A phenylalanine sits on a strand of this ubiquitin-like domain from Paramecium, among leucines and polar side chains, with acidic loops alongside. This is the site for a designed antibody Fv. All structures and binding outcomes here are computed, not measured, and may be mistaken.

Target: MFSVLGTFFCLLCGSRKERKLLLLTIQDQNHNTYYIKAKPNMKIEEIKSKCGIESERSSLFLEKTLLEDDAKLKEYEITSDTHLTLLLHEEIEQ

Starting design: VH: EVQLVESGGGLVQPGGSLRLSCAASGFNVEYFYLHWVRQAPGKGLEWVAGILLYVDAIYYADSVKGRFTISADTSKNTAYLQMNSLRAEDTAVYYCARAQIYRGRGLDYWGQGTLVTVSS VL: DIQMTQSPSSLSASVGDRVTITCRASQDIKKYLAWYQQKPGKAPKLLISWASSLESGVPSRFSGSGSGTDFTLTISSLQPEDFATYYCQQNYEDHYTFGQGTKVEIK

Computed backbone of the complex, before any changes:
Amino acid sequence: MFSVLGTFFCLLCGSRKERKLLLLTIQDQNHNTYYIKAKPNMKIEEIKSKCGIESERSSLFLEKTLLEDDAKLKEYEITSDTHLTLLLHEEIEQ
Amino acid sequence: EVQLVESGGGLVQPGGSLRLSCAASGFNVEYFYLHWVRQAPGKGLEWVAGILLYVDAIYYADSVKGRFTISADTSKNTAYLQMNSLRAEDTAVYYCARAQIYRGRGLDYWGQGTLVTVSS
Amino acid sequence: DIQMTQSPSSLSASVGDRVTITCRASQDIKKYLAWYQQKPGKAPKLLISWASSLESGVPSRFSGSGSGTDFTLTISSLQPEDFATYYCQQNYEDHYTFGQGTKVEIK
Repeated sequence: MFSVLGTFFCLLCGSRKERKLLLLTIQDQNHNTYYIKAKPNMKIEEIKSKCGIESERSSLFLEKTLLEDDAKLKEYEITSDTHLTLLLHEEIEQ
Repeated sequence: EVQLVESGGGLVQPGGSLRLSCAASGFNVEYFYLHWVRQAPGKGLEWVAGILLYVDAIYYADSVKGRFTISADTSKNTAYLQMNSLRAEDTAVYYCARAQIYRGRGLDYWGQGTLVTVSS
Repeated sequence: DIQMTQSPSSLSASVGDRVTITCRASQDIKKYLAWYQQKPGKAPKLLISWASSLESGVPSRFSGSGSGTDFTLTISSLQPEDFATYYCQQNYEDHYTFGQGTKVEIK
């Protein structure tokens, strides 16, 4: 098959959907794993919401870097091969 | 209750070494930022180093980088500051302090401090 | 490094006075500023996080304001126990920095 025809067929089959979805693998300190599809312009707080996690009670890390809740995913060097670390906060008695 | 207790301070000659300990109770050191903050006699506060063990994040002030090493041991629930190549300007009370991992939350618990004197 | 400059370096005030201390950052730190109180021979005590959020147990006469580069700590009616040195601190970066301190003395 001609590669031009393959490309055109893919576009006609609804490849007009988003092209830049990232498949995020996120693991918390309790060994729960979350698989999240995210657009590069999605905010970190939105990614946490897709995990079912309140933004204010969790922290998301790219390796050693704390990701800012109001920042967009594209502001970081994140690909579909990237694993993120989630820490669910535990309240300490005041 | 949350508590931090520093130890290991003392008198040391320039070029010498000391190891400070920060024994923590009431929380797991793995899941909180631990920091060392120092204060020279009659002077203000100076941040020295920080660690978040859960993600192996370690940070140093430029003034101590290459000479000091921060670490933590979950089995003892203790943070450490290894200080090498000490100089007279390192003379200070060294505080251990904690921060929750919320961005922007300040240092909410502090130890009593331990004095390090670097003098010939 | 983000440098933090406090003003004034010291001040004298009477009980009941309104006291204002300012802190200026060398770059935009948004709201990521904390205030501390330190009494002689004691460790610092956290008063305020996020420029304006009062820590639990801190009296309501303390307040903080500002964002970006300019921040203010206000004590609305100074009490005898408020004579201390006050520090601002940016925690916008992973490398924290403190202001040089403001000593509040009895007149």

Numbering is sequential along each chain, with no antibody scheme. Binder residues are marked heavy-chain or light-chain; all others belong to the target.

At the start, the heavy chain makes the contacts: CDR-H1 and CDR-H2 lie against Q29, F61, K64, T85 and L87, while CDR-H3 reaches E56, S59, E68 and H89. Each round mutates the reference, meaning the best design so far, and is compared with it.

## Round 1

Q: What do heavy-chain F27L, V55L and I101T do?

A: They are predicted to weaken binding, and the reference stays. Heavy-chain V55 rested on F61, K64 and T85, and heavy-chain I101 on S59, L87 and H89; heavy-chain F27 had no lasting contact. The mutant cannot be placed reliably. Leucine may crowd its spot, or threonine may be too polar beside L87.

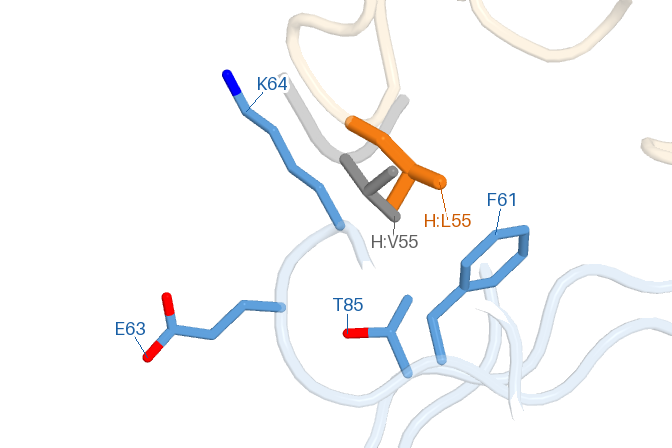
Heavy-chain V55L near F61, K64 and T85, with the old side chain gray, the new one orange and target residues blue. Each close-up shows one of several predicted models, with close polar atoms joined by dashes; a bond that most other predictions lack is treated as absent in the text.

## Round 2

Q: How do heavy-chain F32V and Y102S fare?

A: Predicted binding is stronger, and both enter the reference. Heavy-chain F32 in CDR-H1 lay against I92, a contact valine gives up. Heavy-chain Y102 in CDR-H3 touched E56 and hydrogen-bonded to H89, whereas serine only grazes H89. Lost contacts do not explain a gain, though shedding bulky rings may let the loops settle.

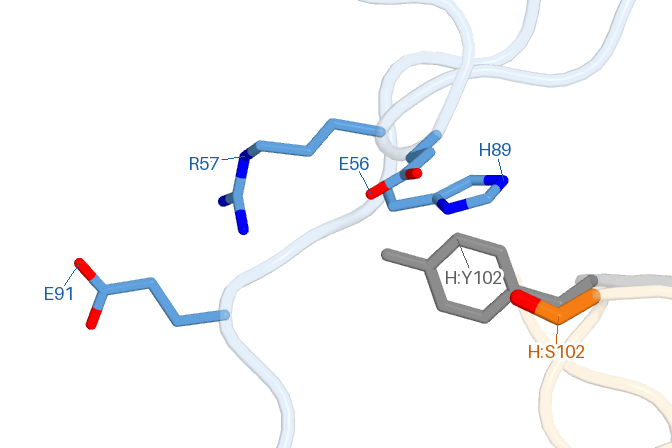
Heavy-chain Y102S with E56 and H89.

## Round 3

Q: What follows from heavy-chain Y54V?

A: The design is far less likely to bind, by the model. This CDR-H2 tyrosine hydrogen-bonds to the backbone of Q29 and L86 and nestles against both, plus T85 and L87. With valine, no dependable pose emerges, probably because it has neither the reach nor the hydroxyl. Tyrosine stays.

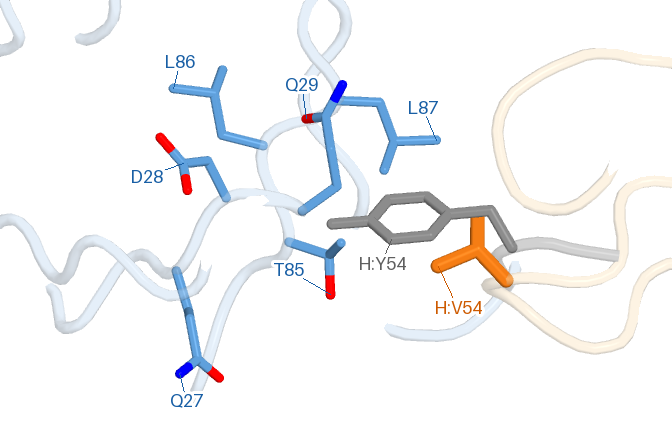
Heavy-chain Y54V with Q29, T85, L86 and L87.

## Round 4

Q: What about heavy-chain N28K, L52M and D56E?

A: Together they are predicted to be harmless, with no real gain, so the reference stands. In CDR-H2, heavy-chain M52 only brushes F61 and L87, where leucine sat against F61. Heavy-chain E56 loses the backbone hydrogen bond to K64, and heavy-chain K28 drops a faint contact with E90. The pose shifts, bringing heavy-chain A57 against K64, which may compensate.

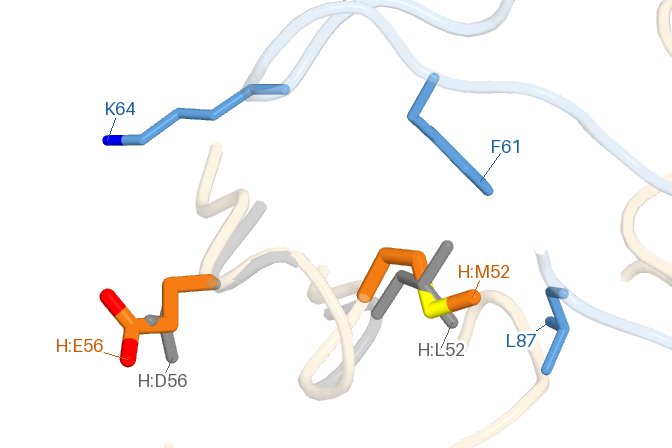
Heavy-chain L52M and D56E with F61, K64 and L87.

## Round 5

Q: How does the design respond to heavy-chain Y54R and Y109F?

A: The pair is strongly disfavored by the calculation and is dropped. No reliable pose remains. Heavy-chain Y109 had no stable contact, so suspicion falls on heavy-chain R54: arginine is long and donates hydrogen bonds, but replaces a rigid ring with a flexible, charged group beside L87.

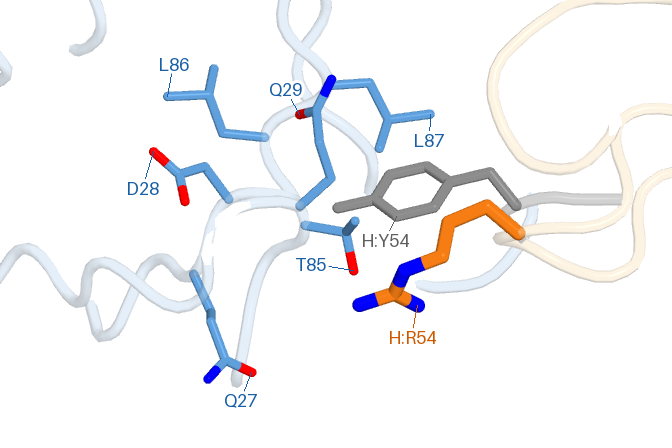
Heavy-chain Y54R with Q29, L86 and L87.

## Round 6

Q: What happens with heavy-chain A57E and light-chain S56Q?

A: Predicted binding is much weaker, and neither is kept. Heavy-chain A57 in CDR-H2 skimmed K64, as light-chain S56 in CDR-L2 did Q94; the mutant's placement is uncertain. Glutamate might seem a natural partner for K64, but there may be no room for it. Either mutation could be responsible.

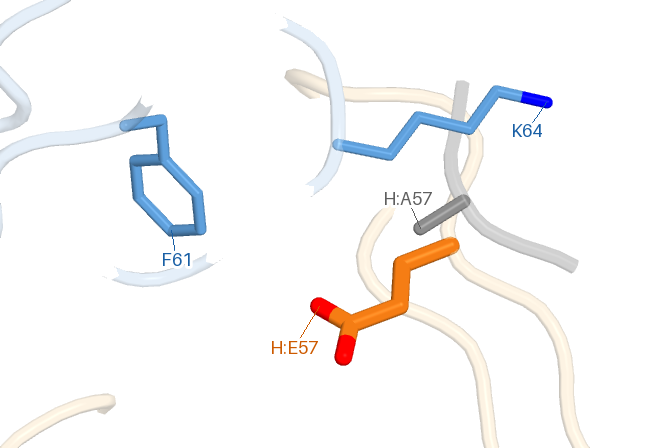
Heavy-chain A57E with F61 and K64.

## Round 7

Q: What comes of heavy-chain I101V and G106A with light-chain N91S?

A: The set is predicted to be helpful and becomes the reference. Heavy-chain V101, still hydrophobic but shorter, contacts H89 where isoleucine contacted L87. The other two positions stay off the target. E68 trades its salt bridge with heavy-chain R103 for a hydrogen bond with light-chain Y32, suggesting a small loop rearrangement that no single mutation can claim.

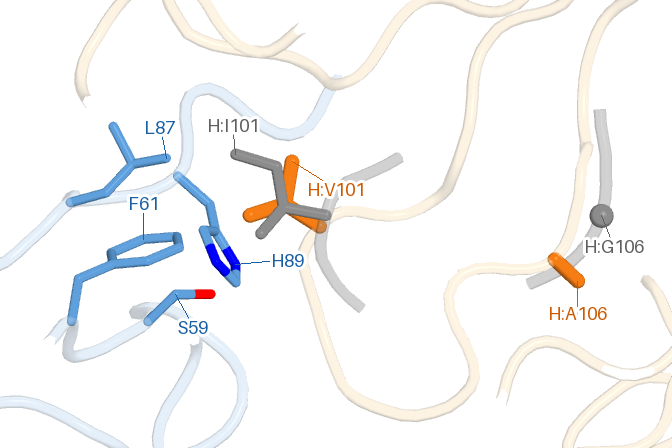
Heavy-chain I101V and G106A with L87 and H89.

## Round 8

Q: What is the effect of heavy-chain E30T with light-chain K30R and Y32R?

A: They are predicted to strengthen binding, and all are carried forward. In CDR-L1, light-chain R30 forms salt bridges with D70 and E75, which lysine did not engage. Light-chain R32 turns a hydrogen bond with E68 into a salt bridge. The pose shifts, and heavy-chain position 30 still makes no contact. Arginine's broad, positive tip plausibly suits this acidic patch.

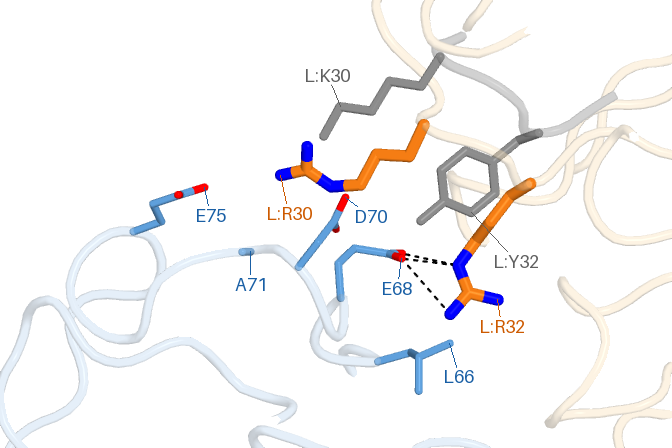
Light-chain K30R and Y32R with E68, D70 and E75.

## Round 9

Q: How do heavy-chain L52I and light-chain R32K and Y92K perform?

A: The calculation strongly disfavors them, leaving the reference unchanged. Light-chain K32 keeps the salt bridge to E68 but loses the close packing, and light-chain K92 in CDR-L3 hardly reaches E68, against which tyrosine lay. Heavy-chain I52 loosens the contact with F61, and the pose moves. Positive charge alone seems insufficient without a snug fit.

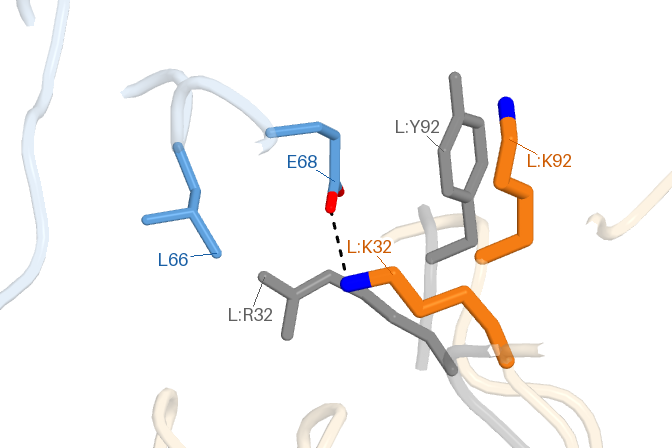
Light-chain R32K and Y92K with L66 and E68.

## Round 10

Q: What do heavy-chain V32T and V101N and light-chain R32Y bring?

A: By the model, this design is less likely to bind, so it is set aside. Light-chain Y32 offers E68 a hydrogen bond instead of a salt bridge, and in the shifted pose light-chain R30 lets go of E75. Heavy-chain N101 meets H89 rather than S59, and heavy-chain T32 loses a slight touch on I92. Reduced charge pairing is one plausible cause.

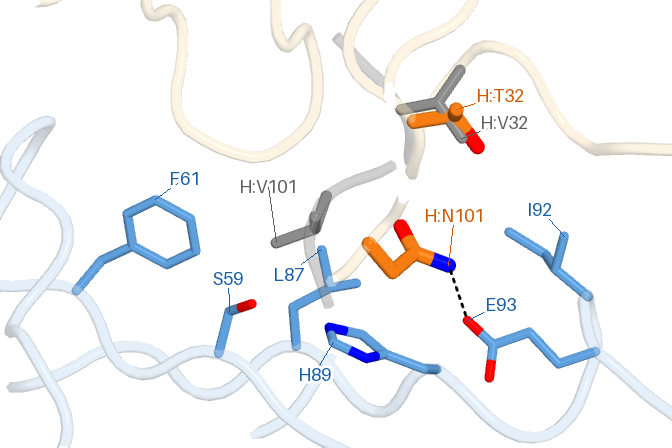
Heavy-chain V101N and V32T with S59, H89 and I92.

## Round 11

Q: What results from heavy-chain Y54Q with light-chain R30K and R32W?

A: They are predicted to be very harmful and are discarded. The model finds no trustworthy pose. Glutamine can hydrogen-bond but lacks tyrosine's flat face for L87, and both arginines serving E68, D70 and E75 are gone, so the causes cannot be separated.

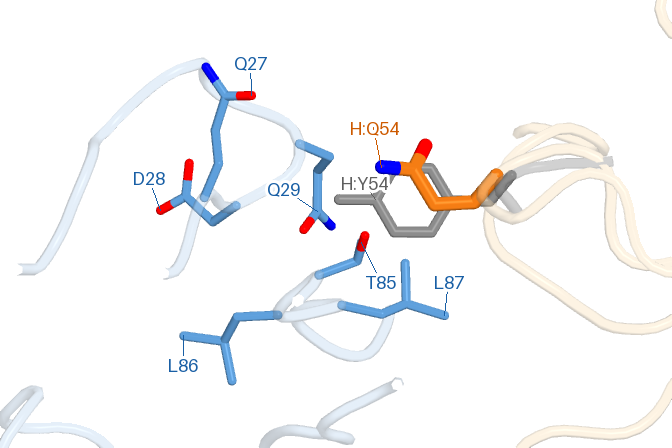
Heavy-chain Y54Q with Q29, L86 and L87.

## Round 12

Q: What does heavy-chain L107M do?

A: It is favored by the calculation and joins the reference. Neither leucine nor methionine holds a contact with the target from this CDR-H3 position, so contacts offer no explanation. The more flexible methionine might support the loop from behind.

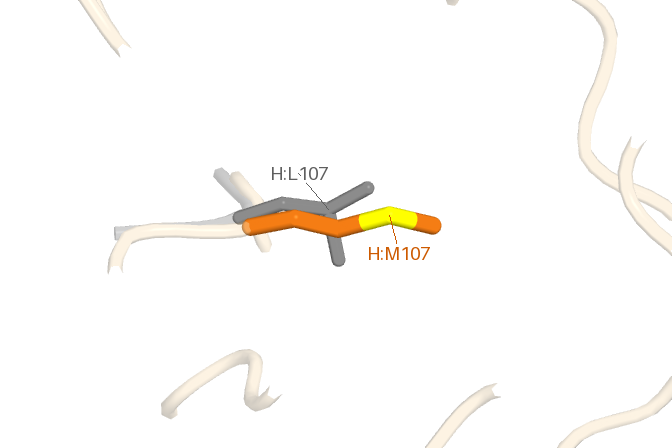
Heavy-chain L107M, with no target residue near enough to draw.

## Round 13

Q: How do heavy-chain G26T and R105K and light-chain R32S turn out?

A: Predicted binding is weaker, and the reference holds. Light-chain S32 is short and neutral and loses E68, while light-chain R30 and Y92 also stop packing against it. Heavy-chain K105 rests on L66 as arginine did, and heavy-chain position 26 stays clear of the target. The loss around E68 seems the likeliest cause.

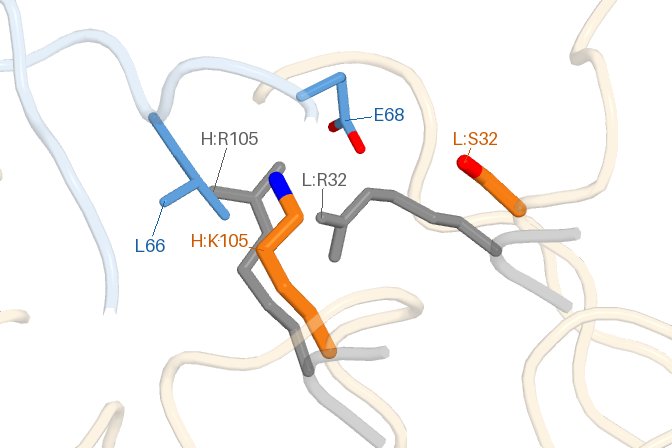
Heavy-chain R105K and light-chain R32S with L66 and E68.

## Round 14

Q: What happens with heavy-chain Y54E?

A: It is predicted to weaken binding greatly and is not kept. Glutamate still touches L87 but loses the backbone hydrogen bonds to Q29 and L86 and the rest of tyrosine's packing. A carboxylate cannot donate hydrogen bonds as a hydroxyl does, and is probably costly to bury here.

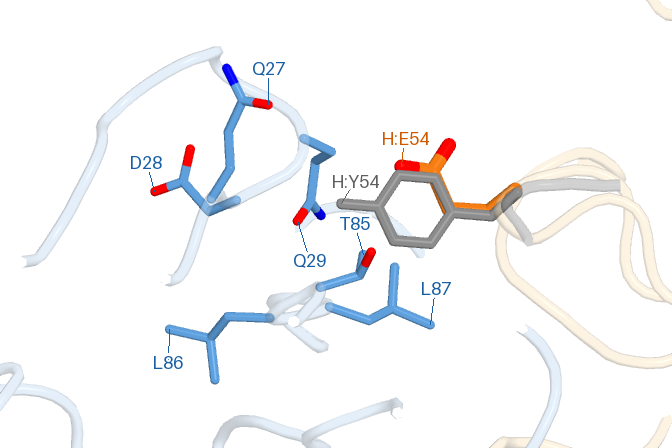
Heavy-chain Y54E with Q29, T85, L86 and L87.

## Round 15

Q: What follows from light-chain R32Y, H95P and Y96L?

A: The model makes binding far less likely, so the reference remains. Light-chain Y32 again exchanges the E68 salt bridge for a hydrogen bond, although light-chain R30 now pairs with E68. Light-chain Y92 leaves E68, and heavy-chain Y59 loses its hydrogen bond to the K64 backbone. Light-chain positions 95 and 96 make no contact, but proline and leucine there may reshape CDR-L3.

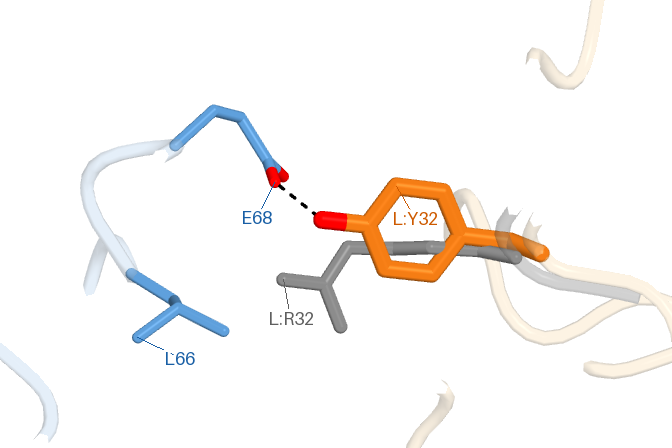
Light-chain R32Y with L66 and E68.

## Round 16

Q: How does light-chain Y92R fare?

A: Predicted binding is about the same, and tyrosine is retained. Arginine swaps the ring's packing against E68 for a salt bridge. Since light-chain R32 already pairs with E68, more charge may only repay the lost packing.

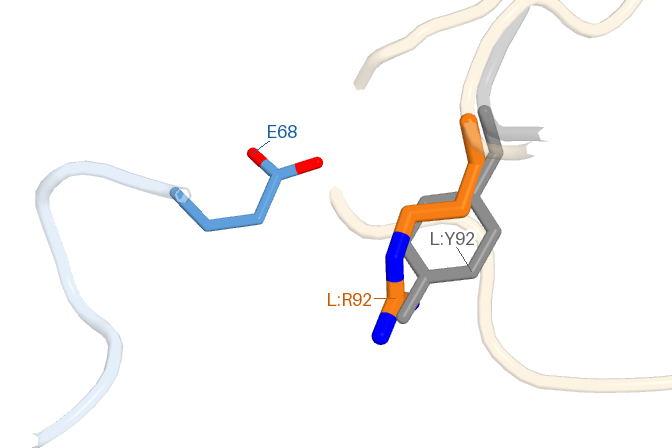
Light-chain Y92R with E68.

## Round 17

Q: What about heavy-chain D108S and Y109S with light-chain Y92F?

A: They are predicted to be harmless but no better, and are not adopted. Light-chain F92 lies against E68 as tyrosine did, so the hydroxyl looks dispensable. Heavy-chain S108 removes a negative charge near E93, and heavy-chain S109 loses a faint touch there. Any relief may be offset by heavy-chain V101 slipping off F61 and L87.

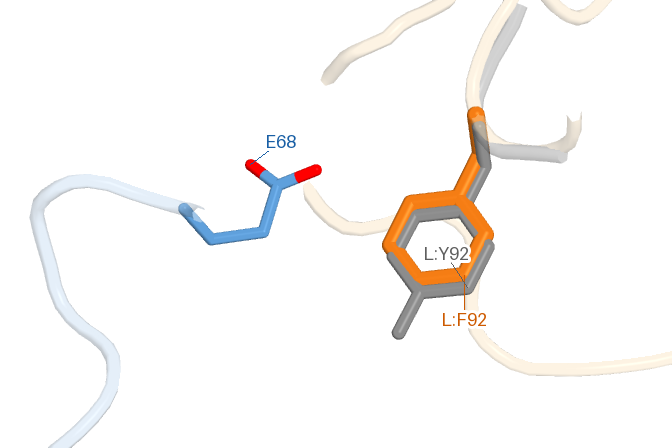
Light-chain Y92F with E68.

## What this target wants

The best design is the reference from round 12, with a confidently modelled interface and much stronger predicted binding than the start. It carries heavy-chain E30T, F32V, I101V, Y102S, G106A and L107M, and light-chain K30R, Y32R and N91S.

Final design: VH: EVQLVESGGGLVQPGGSLRLSCAASGFNVTYVYLHWVRQAPGKGLEWVAGILLYVDAIYYADSVKGRFTISADTSKNTAYLQMNSLRAEDTAVYYCARAQVSRGRAMDYWGQGTLVTVSS VL: DIQMTQSPSSLSASVGDRVTITCRASQDIRKRLAWYQQKPGKAPKLLISWASSLESGVPSRFSGSGSGTDFTLTISSLQPEDFATYYCQQSYEDHYTFGQGTKVEIK

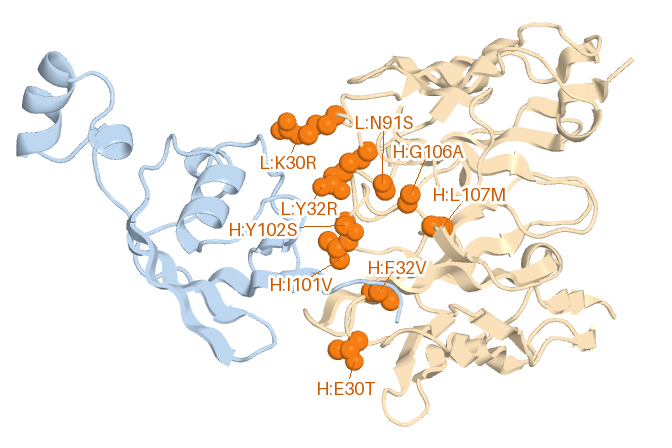
The whole final complex, with the target pale blue, the binder pale orange and side chains that differ from the start as orange spheres.

Above all, the predictions favor tyrosine at heavy-chain 54, its ring against L87 and its hydroxyl available to the backbone of Q29 and L86. Around it they favor nonpolar cover for F61 and L87, supplied by heavy-chain Y31, L52, V55 and V101. Small side chains appear to suit heavy-chain 32, 57 and 102, and methionine is favored at heavy-chain 107.

At the acidic patch of E68, D70 and E75, they favor arginines at light-chain 30 and 32, though these were only tested alongside other mutations. Light-chain 92 tolerates an aromatic ring or arginine.

The predictions argue against replacing heavy-chain Y54 or light-chain R32, and against adding charge at the expense of close packing.